The binder covers a patch of strands and loops on a nuclease homologue from Nitrobacteraceae, with a helix at its edge. The surface mixes aromatic and small nonpolar side chains with polar and positively charged ones.

Target sequence: MTSLLVGRDVILRGTDDTPDRYGRQGALVFIGESDASVQTMLLTNGDALVSAEIAEKDCAAALMSAEAEARRQKKGSWADPSAIKNAESPDDILAGIGRFMVVEGKVLSVRQAGAMTYLNFGRNWTHGFAVTISKRTLPTLESAGATLKSLENRRIRVRGWVEGTTGPRIDVFRAGQVELLGANEPTGVRP

Starting binder, a 92-residue minibinder: GTLTFDVTFSKDANGNDIVTVIAGDKTPVFTFPDDDEVVYLVEVEYDGEYQVDIMAYRDDDGNLVVDLQAINKKTDEEDVEARAIRKADDNQ

Computed backbone of the complex, before any changes:
Amino acid sequence: MTSLLVGRDVILRGTDDTPDRYGRQGALVFIGESDASVQTMLLTNGDALVSAEIAEKDCAAALMSAEAEARRQKKGSWADPSAIKNAESPDDILAGIGRFMVVEGKVLSVRQAGAMTYLNFGRNWTHGFAVTISKRTLPTLESAGATLKSLENRRIRVRGWVEGTTGPRIDVFRAGQVELLGANEPTGVRP
Amino acid sequence: GTLTFDVTFSKDANGNDIVTVIAGDKTPVFTFPDDDEVVYLVEVEYDGEYQVDIMAYRDDDGNLVVDLQAINKKTDEEDVEARAIRKADDNQ
């Protein structure tokens, strides 16, 4: 169902423990600039998350700011301590397979394995949480001059649909899915 | 103990590359058809003491690569990392 919602800008957070069939993904998306005031109100109230599939950069920045303010003020769903998952606690993320989640943590390593690049947040490659970036999408993410390797030892916030077979994964295919946290200076990739 | 890993590279009857990793009493085998976008990631137990993560893939130069690490299950310390690489049909 949700894969049919082209141009999705925001994802509604689920309101109960037992989602119906259509709410299982925790997503209802509002499309287009004419919906900006509703999207902003939902985000400001902490009732929605900015989606992975933002179509416009300028629109994404405004929506991200509204979400960040609600998060800072712990409004709505942000009042729940579990609203942001810890990247170093993979079991909590694995419990949410199929849901759109926000995960924070320090990138321990960036490993390019041919067709896939992994951002790992723990030592266990198989059962730990990782962000994956396919080889096909990597140039799109790095076209602005920043490399994924520079994220090593940096704290990030990543958003996306949680997938997994052995360990939980979030696939990143848009730059807006990743936020660099903390005080930031240009950093080399080599220590 | 000493941790010992044997990595061998071969081909099946159809010409697909095969990577075999011997890690104690476990022997995962990975098949690489002519589509080289597959990445394998598995975990095996070594002698009841270690969890060994094994990643096998074909890199951008066409080489077969095996990355592995071993984590002691009781101490949760001292990652051993190793890499075996076979350059386009020449190396192990």
């Amino acid at each position: 169902m949700t894969s049919l919602l082209v141009g999705r800008d925001v994802i509604l957070r689920g309101t109960d423990d037992t989602p119906d069939r259509y709410g299982r993904q925790g997503a209802l998306v509002f499309i287009g600039e004419s919906d900006a005031s509703v999207q902003t109100m939902l985000l400001t109230n902490g009732d929605a998350l900015v989606s992975a599939e933002i179509a416009e950069k300028d629109c994404a920045a405004a929506l991200m700011s509204a979400e960040a303010e609600a998060r800072r003020q712990k409004k709505g769903s942000w009042a729940d301590p579990s609203a942001i998952k810890n990247a170093e606690s993979p079991d909590d993320i694995l419990a949410g397979i199929g849901r759109f989640m926000v995960v924070e943590g320090k990138v321990l390593s960036v490993r390019q394995a041919g067709a896939m690049t992994y951002l790992n947040f723990g030592r266990n490659w198989t059962h730990g949480f990782a962000v994956t970036i396919s080889k096909r999408t990597l140039p799109t993410l790095e076209s602005a001059g920043a490399t994924l390797k520079s994220l090593e030892n940096r704290r990030i916030r990543v958003r996306g649909w949680v997938e997994g077979t052995t360990g939980p994964r979030i696939d990143v295919f848009r730059a807006g899915q990743v936020e660099l946290l903390g005080a930031n200076e240009p950093t080399g990739v080599r220590p | 103990g000493t941790l010992t890993f044997d990595v061998t590279f071969s081909k099946d009857a159809n010409g697909n590359d095969i990577v075999t990793v011997i890690a104690g009493d476990k022997t995962p085998v990975f098949t690489f058809p002519d589509d080289d976008e597959v990445v394998y990631l598995v975990e095996v137990e070594y002698d009841g003491e270690y969890q060994v993560d094994i990643m096998a893939y074909r890199d951008d130069d066409g080489n077969l690569v095996v990355d592995l690490q071993a984590i002691n299950k009781k101490t949760d310390e001292e990652d051993v990392e190793a890499r075996a690489i076979r350059k386009a049909d020449d190396n192990q």

Every structure and binding effect described here is computed, not measured. Each mutant is compared with the baseline, the best design up to that point.

## Mutant 1: positions 57 and 79

Tyr57 to Trp with Asp79 to Phe is predicted to destabilize the complex severely. In the baseline, binder strand residue Tyr57 rests against the target's Ala113, while Asp79 has no lasting contact. The mutant cannot be placed reliably on the target, so its contacts are unknown and neither substitution can be singled out. The starting design remains the baseline.

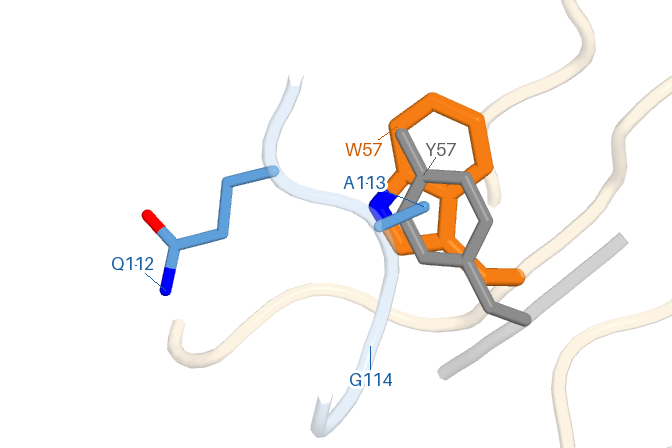
Tyr57 to Trp near target Gln112, Ala113 and Gly114, with the old side chain in gray, the new one in orange and target residues in blue. Here and below, any dashes link polar atoms that lie close in one sampled model; the discussion ignores those that don't recur across predictions.

## Mutant 2: positions 67 and 79

Asp67 to Asn with Asp79 to Glu is predicted to diminish binding greatly. Binder Asp67 lies against the target's Trp125 and forms a salt bridge with its Arg111. Neutral Asn keeps only the Trp125 contact, and binder Met55 slips off target Ala113 and Tyr118. Position 79 stays clear of the target, so the lost charge pair is the likelier cause, though it is not tested alone. Both substitutions are dropped.

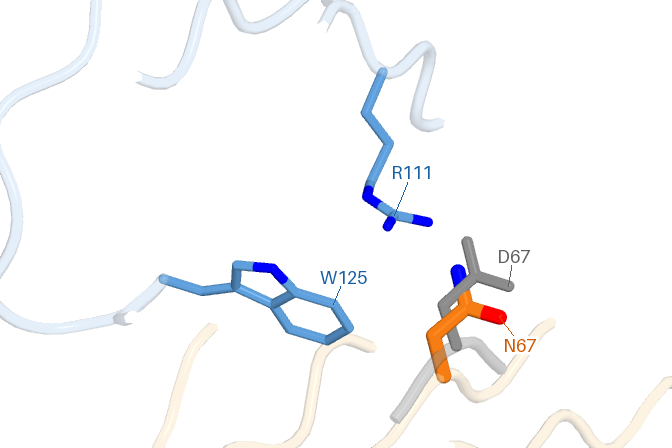
Asp67 to Asn beside target Arg111 and Trp125.

## Mutant 3: positions 55 and 69

Replacing both Met55 and Gln69 with Trp is predicted to destabilize the complex sharply. On neighboring binder strands, Met55 nestles among target Arg111, Ala113, Tyr118 and Trp125, and Gln69 touches Trp125 while hydrogen bonding to the Arg123 backbone. No dependable binding arrangement emerges for the mutant, which is discarded. The bulky indole rings may crowd the space around Trp125.

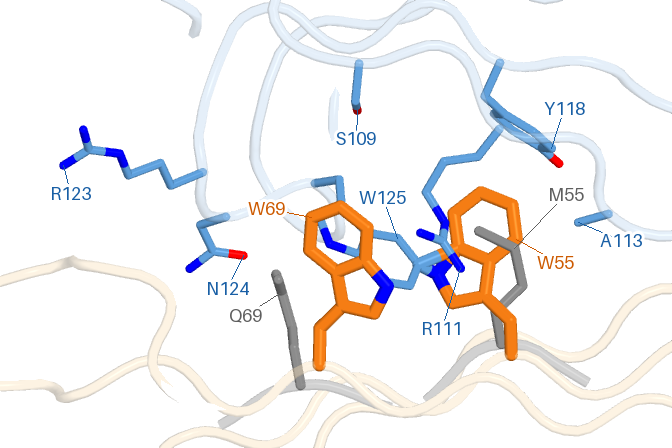
Met55 to Trp and Gln69 to Trp, with target Arg111, Tyr118, Arg123 and Trp125.

## Mutant 4: positions 57 and 76

Tyr57 to Val with Asp76 to Phe is predicted to diminish binding substantially. Binder strand residue Asp76 holds the target's Arg123 through a salt bridge and a backbone hydrogen bond. Phe cannot pair with that charge, and Val has less reach toward target Ala113 than Tyr. Either could matter, but the mutant's placement is too uncertain to tell. The baseline stands.

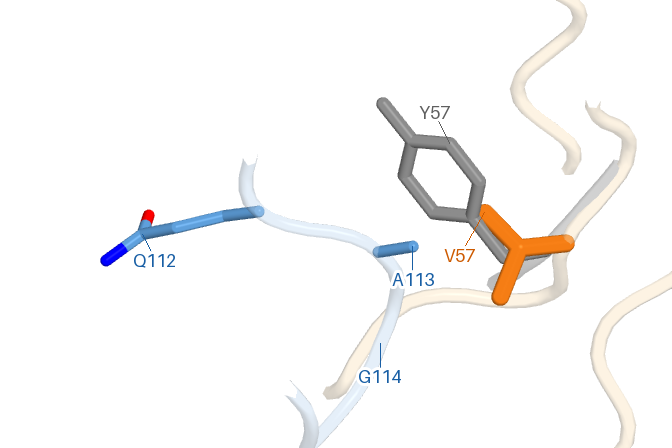
Tyr57 to Val near target Gln112, Ala113 and Gly114.

## Mutant 5: positions 43 and 79

Glu43 to Ala with Asp79 to Asn is predicted to leave binding about the same. Binder strand residue 43 still touches the target's Thr126 but gives up its hydrogen bond to His127, and Asn79 only grazes target Arg123. Meanwhile, binder Gln51 gains a hydrogen bond to Thr126, and Ile71 meets target Asn124. The His127 bond appears dispensable, or is offset by these gains. Neither substitution is kept.

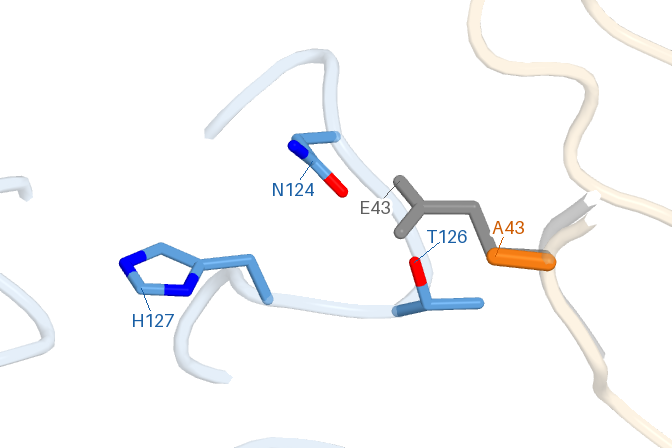
Glu43 to Ala beside target Asn124, Thr126 and His127.

## Mutant 6: positions 55 and 58

Met55 to Phe with Arg58 to Lys is predicted to destabilize the complex markedly. Phe55 retains target Arg111, Tyr118 and Trp125 but loses Ala113, and the binder shifts on the target. Along the same binder strand, Arg58 only brushes target Gly114, whereas Lys58 makes a backbone-to-backbone hydrogen bond with it. A rigid ring may fit less well than flexible Met, although the paired change prevents a firm assignment. The baseline is unchanged.

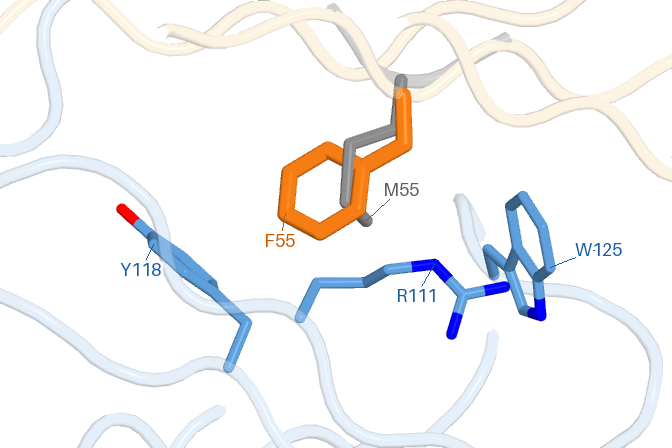
Met55 to Phe with target Arg111, Tyr118 and Trp125, the old binder overlaid on the new pose.

## Mutant 7: positions 58 and 60

Arg58 to Ser with Asp60 to Tyr is predicted to diminish binding severely. Binder loop residue Asp60 forms a salt bridge with Lys135 on the target's helix, which Tyr cannot reproduce, while Arg58 has only its glancing contact with target Gly114. The mutant settles into no trustworthy orientation, leaving the cause open, and is set aside.

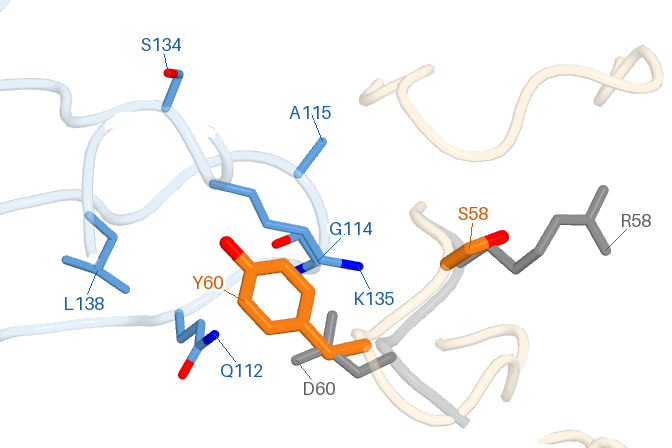
Arg58 to Ser and Asp60 to Tyr near target Gly114 and Lys135, the mutant overlaid on the baseline pose.

## Mutant 8: position 53

Asp53 to Asn is predicted to stabilize the complex. From its binder strand, Asp53 rests on the target's Trp125 and hydrogen bonds to that residue's backbone and to Thr126. Asn53 trades the backbone bond for one to target Asn124, keeps the Thr126 bond, and lies against both Trp125 and Thr126. Binder Glu43 and Gln51 now also bond to Thr126, and Gln69 to the Trp125 backbone.

An amide can donate as well as accept hydrogen bonds and costs less to bury than a carboxylate, which probably suits this uncharged stretch of loop. This mutant becomes the baseline.

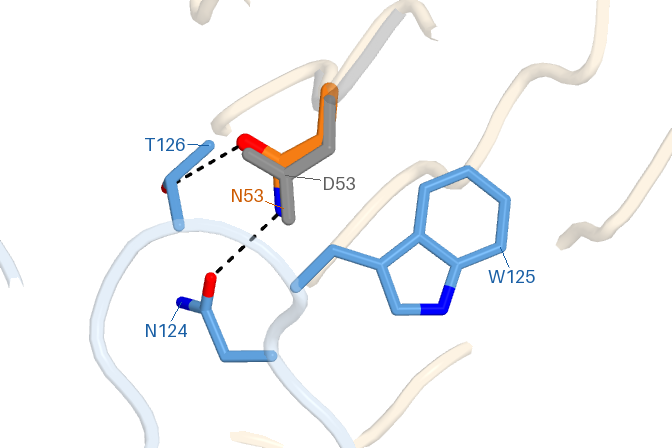
Asp53 to Asn with target Asn124, Trp125 and Thr126, the old binder overlaid on the new pose.

## Mutant 9: positions 9 and 85

Phe9 to Tyr with Ile85 to Leu is predicted to have little effect on binding. Both are conservative changes in binder strands, and neither position holds a persistent target contact before or after. The baseline keeps Phe9 and Ile85.

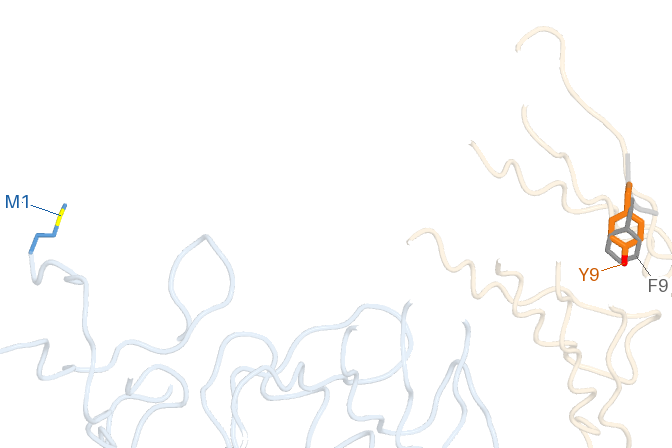
Phe9 to Tyr, shown with target Met1.

## Mutant 10: position 69

Gln69 to Met is predicted to diminish binding greatly. Binder Gln69 hydrogen bonds to the backbone of target Arg123 and Trp125, whereas Met merely lies against Trp125. The neighboring network changes too: binder Gln51 loses its bond to target Thr126, and Asn53 its bond to Asn124, despite gaining one to the Thr126 backbone. Since Met is similar in size, the amide seems to be what matters, consistent with the earlier Trp mutant. Gln69 stays.

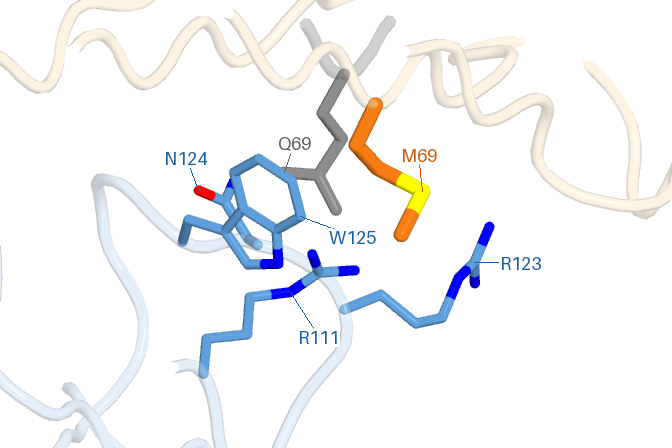
Gln69 to Met beside target Arg123, Asn124 and Trp125.

## Mutant 11: positions 57 and 62

Tyr57 to Leu with Gly62 to Leu is predicted to destabilize the complex heavily. Leu57 still meets the target's Ala113, although binder Met55 no longer does, and binder strand position 62 remains out of contact. These small differences hardly explain the outcome. Losing the tyrosine or the backbone freedom of glycine could be responsible. Neither change is carried forward.

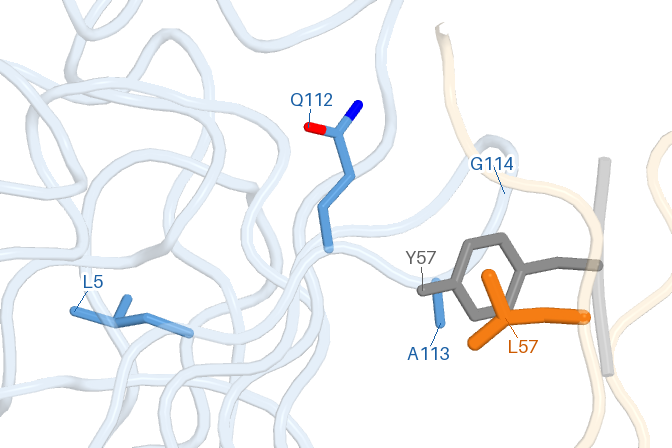
Tyr57 to Leu near target Gln112, Ala113 and Gly114.

## Mutant 12: position 81

Glu81 to Phe is predicted to diminish binding sharply. In the baseline, this binder strand residue forms a salt bridge with the target's Arg111 and leans on Trp125. The mutant has no reliable bound structure and is dropped. Phe adds bulk and removes a negative charge where binder Arg83 already sits close to Arg111, so it may leave repulsion between those arginines less well balanced.

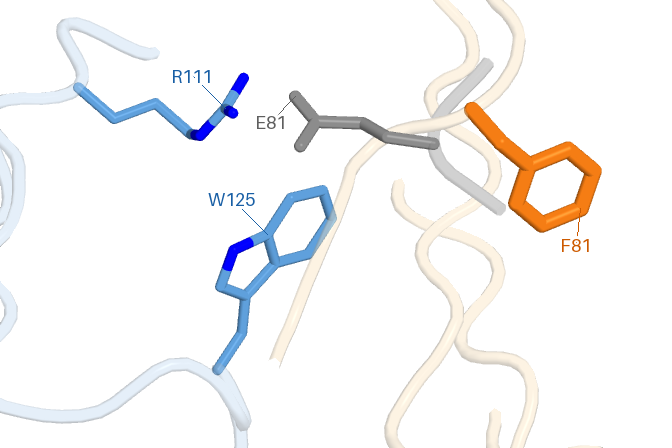
Glu81 to Phe with target Arg111 and Trp125, the mutant overlaid on the baseline pose.

## Mutant 13: positions 39 and 41

Val39 to Glu with Leu41 to Trp is predicted to destabilize the complex substantially. Binder loop residue Val39 sits against target Ala113 and Ala115, but Glu only skims the stretch from Ala113 to Met116. On the adjoining binder strand, Trp41 keeps Leu's contacts with target Trp125 and Thr126 and adds Tyr118. However, binder Asn53 loses Trp125, and the hydrogen bonds from Glu43 to target His127 and from Gln51 to target Asn124 disappear. The larger ring may displace its neighbors. The baseline holds.

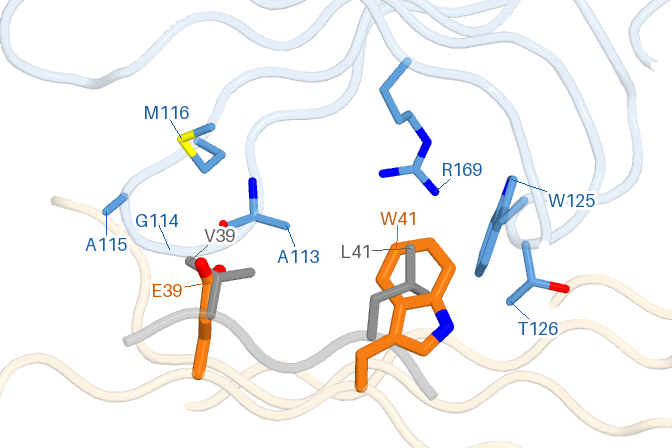
Val39 to Glu and Leu41 to Trp, with target Ala113, Ala115, Trp125 and Thr126.

## Mutant 14: position 60

Asp60 to Ser is predicted to leave the stability of the complex essentially unchanged. The binder loop loses this salt bridge to the target's Lys135, and Ser makes no lasting contact in its place. The charge pair probably contributes little, so its loss alone is unlikely to explain mutant 7. The baseline retains Asp60.

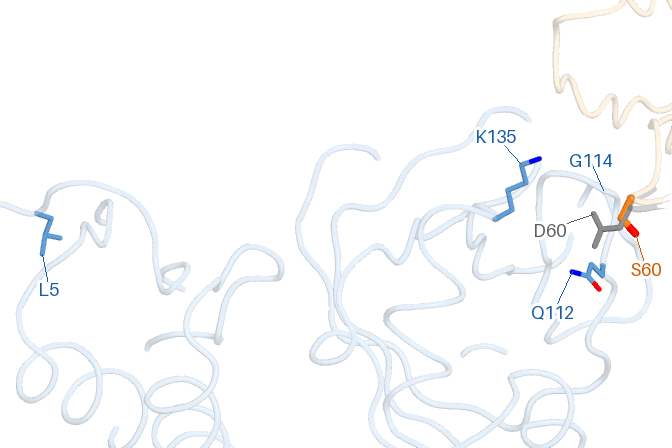
Asp60 to Ser near target Gly114 and Lys135.

## Mutant 15: position 39

Val39 to Glu, this time alone, is predicted to diminish binding. Snug contact with the target's Ala113 and Ala115 gives way to light touches on these residues and Met116, and binder Asn53 again loses target Trp125. A new salt bridge from binder Glu37 to target Lys135 does not compensate. A carboxylate seems poorly matched to this nonpolar patch, and the larger predicted loss in mutant 13 suggests that Trp41 adds its own penalty there. Val39 stays.

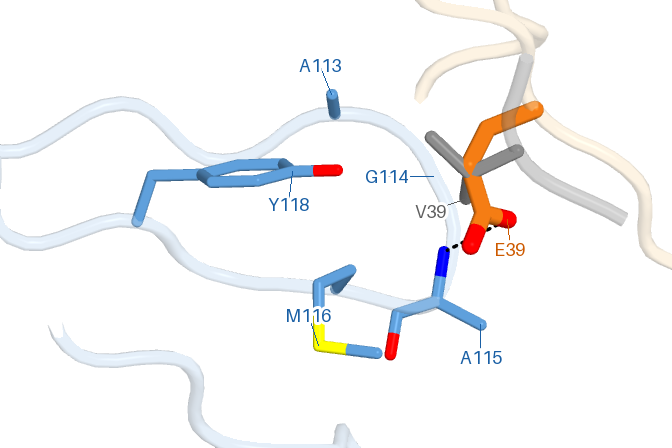
Val39 to Glu beside target Ala113, Ala115 and Met116.

## Mutant 16: positions 43 and 55

Glu43 to Pro with Met55 to Leu is predicted to boost binding. Pro43 rests on the target's Thr126 in place of Glu's hydrogen bonds to Thr126 and His127. Leu55 preserves Met's contacts with target Arg111, Ala113, Tyr118 and Trp125. Around them, binder Val39 moves from Ala113 to target Met116, Tyr57 reaches target Gly114, and Asp76 bonds to target Asn124 as Gln51 lets go of it.

Leu may fill the site with less flexibility than Met and less bulk than Phe or Trp, while Pro may stiffen the binder. Neither is tested alone, so the credit belongs to the pair, and both enter the baseline.

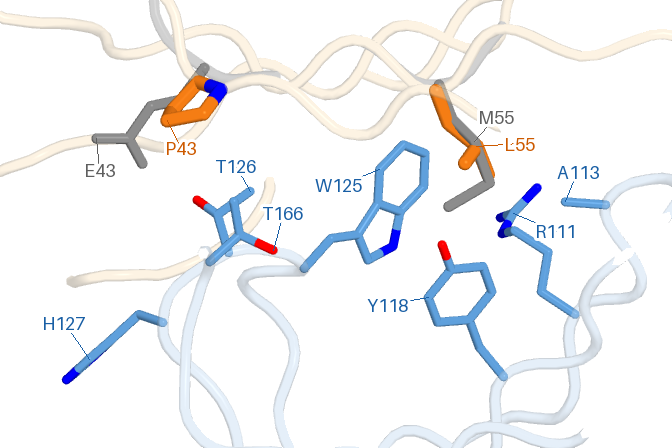
Glu43 to Pro and Met55 to Leu, with target Arg111, Ala113, Tyr118, Trp125 and Thr126.

## Mutant 17: position 39

Val39 to Pro is predicted to make no appreciable difference to binding. Pro keeps the contact with target Met116 and exchanges Ala115 for Ala113. Binder Glu37 gains contact with target Gly114 and a backbone hydrogen bond with Ala115, while Tyr57 loses Gly114. Unlike Glu, another compact nonpolar residue appears to serve about as well as Val. The substitution is not kept.

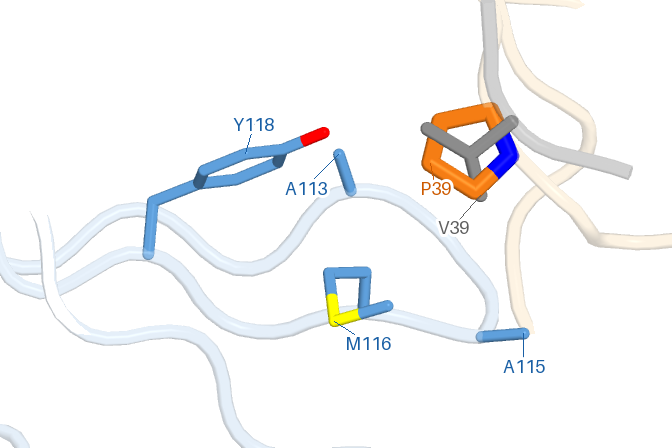
Val39 to Pro beside target Ala113, Ala115 and Met116.

## The best design and what the target wants

The best design is mutant 16, which carries Glu43 to Pro, Asp53 to Asn and Met55 to Leu. It is predicted to bind far better than the starting design, with a confidently modelled interface.

Its sequence: GTLTFDVTFSKDANGNDIVTVIAGDKTPVFTFPDDDEVVYLVPVEYDGEYQVNILAYRDDDGNLVVDLQAINKKTDEEDVEARAIRKADDNQ

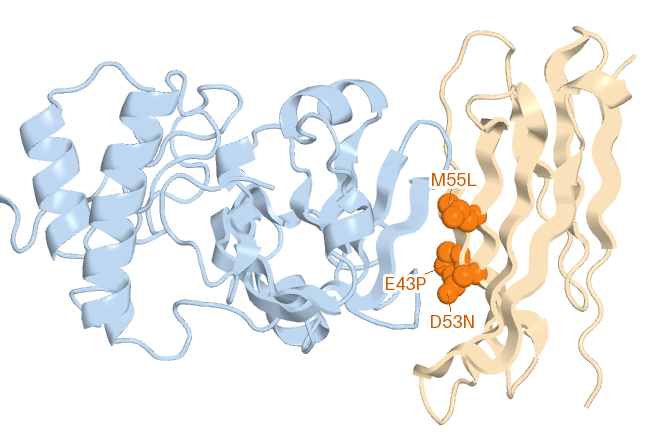
The whole final complex, with the target in pale blue, the binder in pale orange and side chains that differ from the start as orange spheres.

The predictions favor moderately sized nonpolar side chains around the target's Ala113, Tyr118 and Trp125, supplied by binder Leu41 and Leu55. Mutants with aromatic rings at these positions fare badly, though each carries another change. Binder position 39 suits Val or Pro, but not Glu, against target Ala113 to Met116. Tyr57 is worth retaining, with the caveat that it is never replaced alone.

Along the target loop from Arg123 to Thr126, the predictions favor neutral amides that can hydrogen bond: Asn over Asp at binder position 53, and Gln over Met at 69. Position 43 can do without an acid, and Pro there is favored together with Leu55.

At the target's Arg111, they favor acidic partners, binder Glu81 and probably Asp67, whereas the salt bridge from binder Asp60 to target Lys135 looks optional. The changes to avoid are those that strip the acids from around Arg111, remove the amide at binder position 69, put charge on the nonpolar patch or crowd Trp125 with large rings.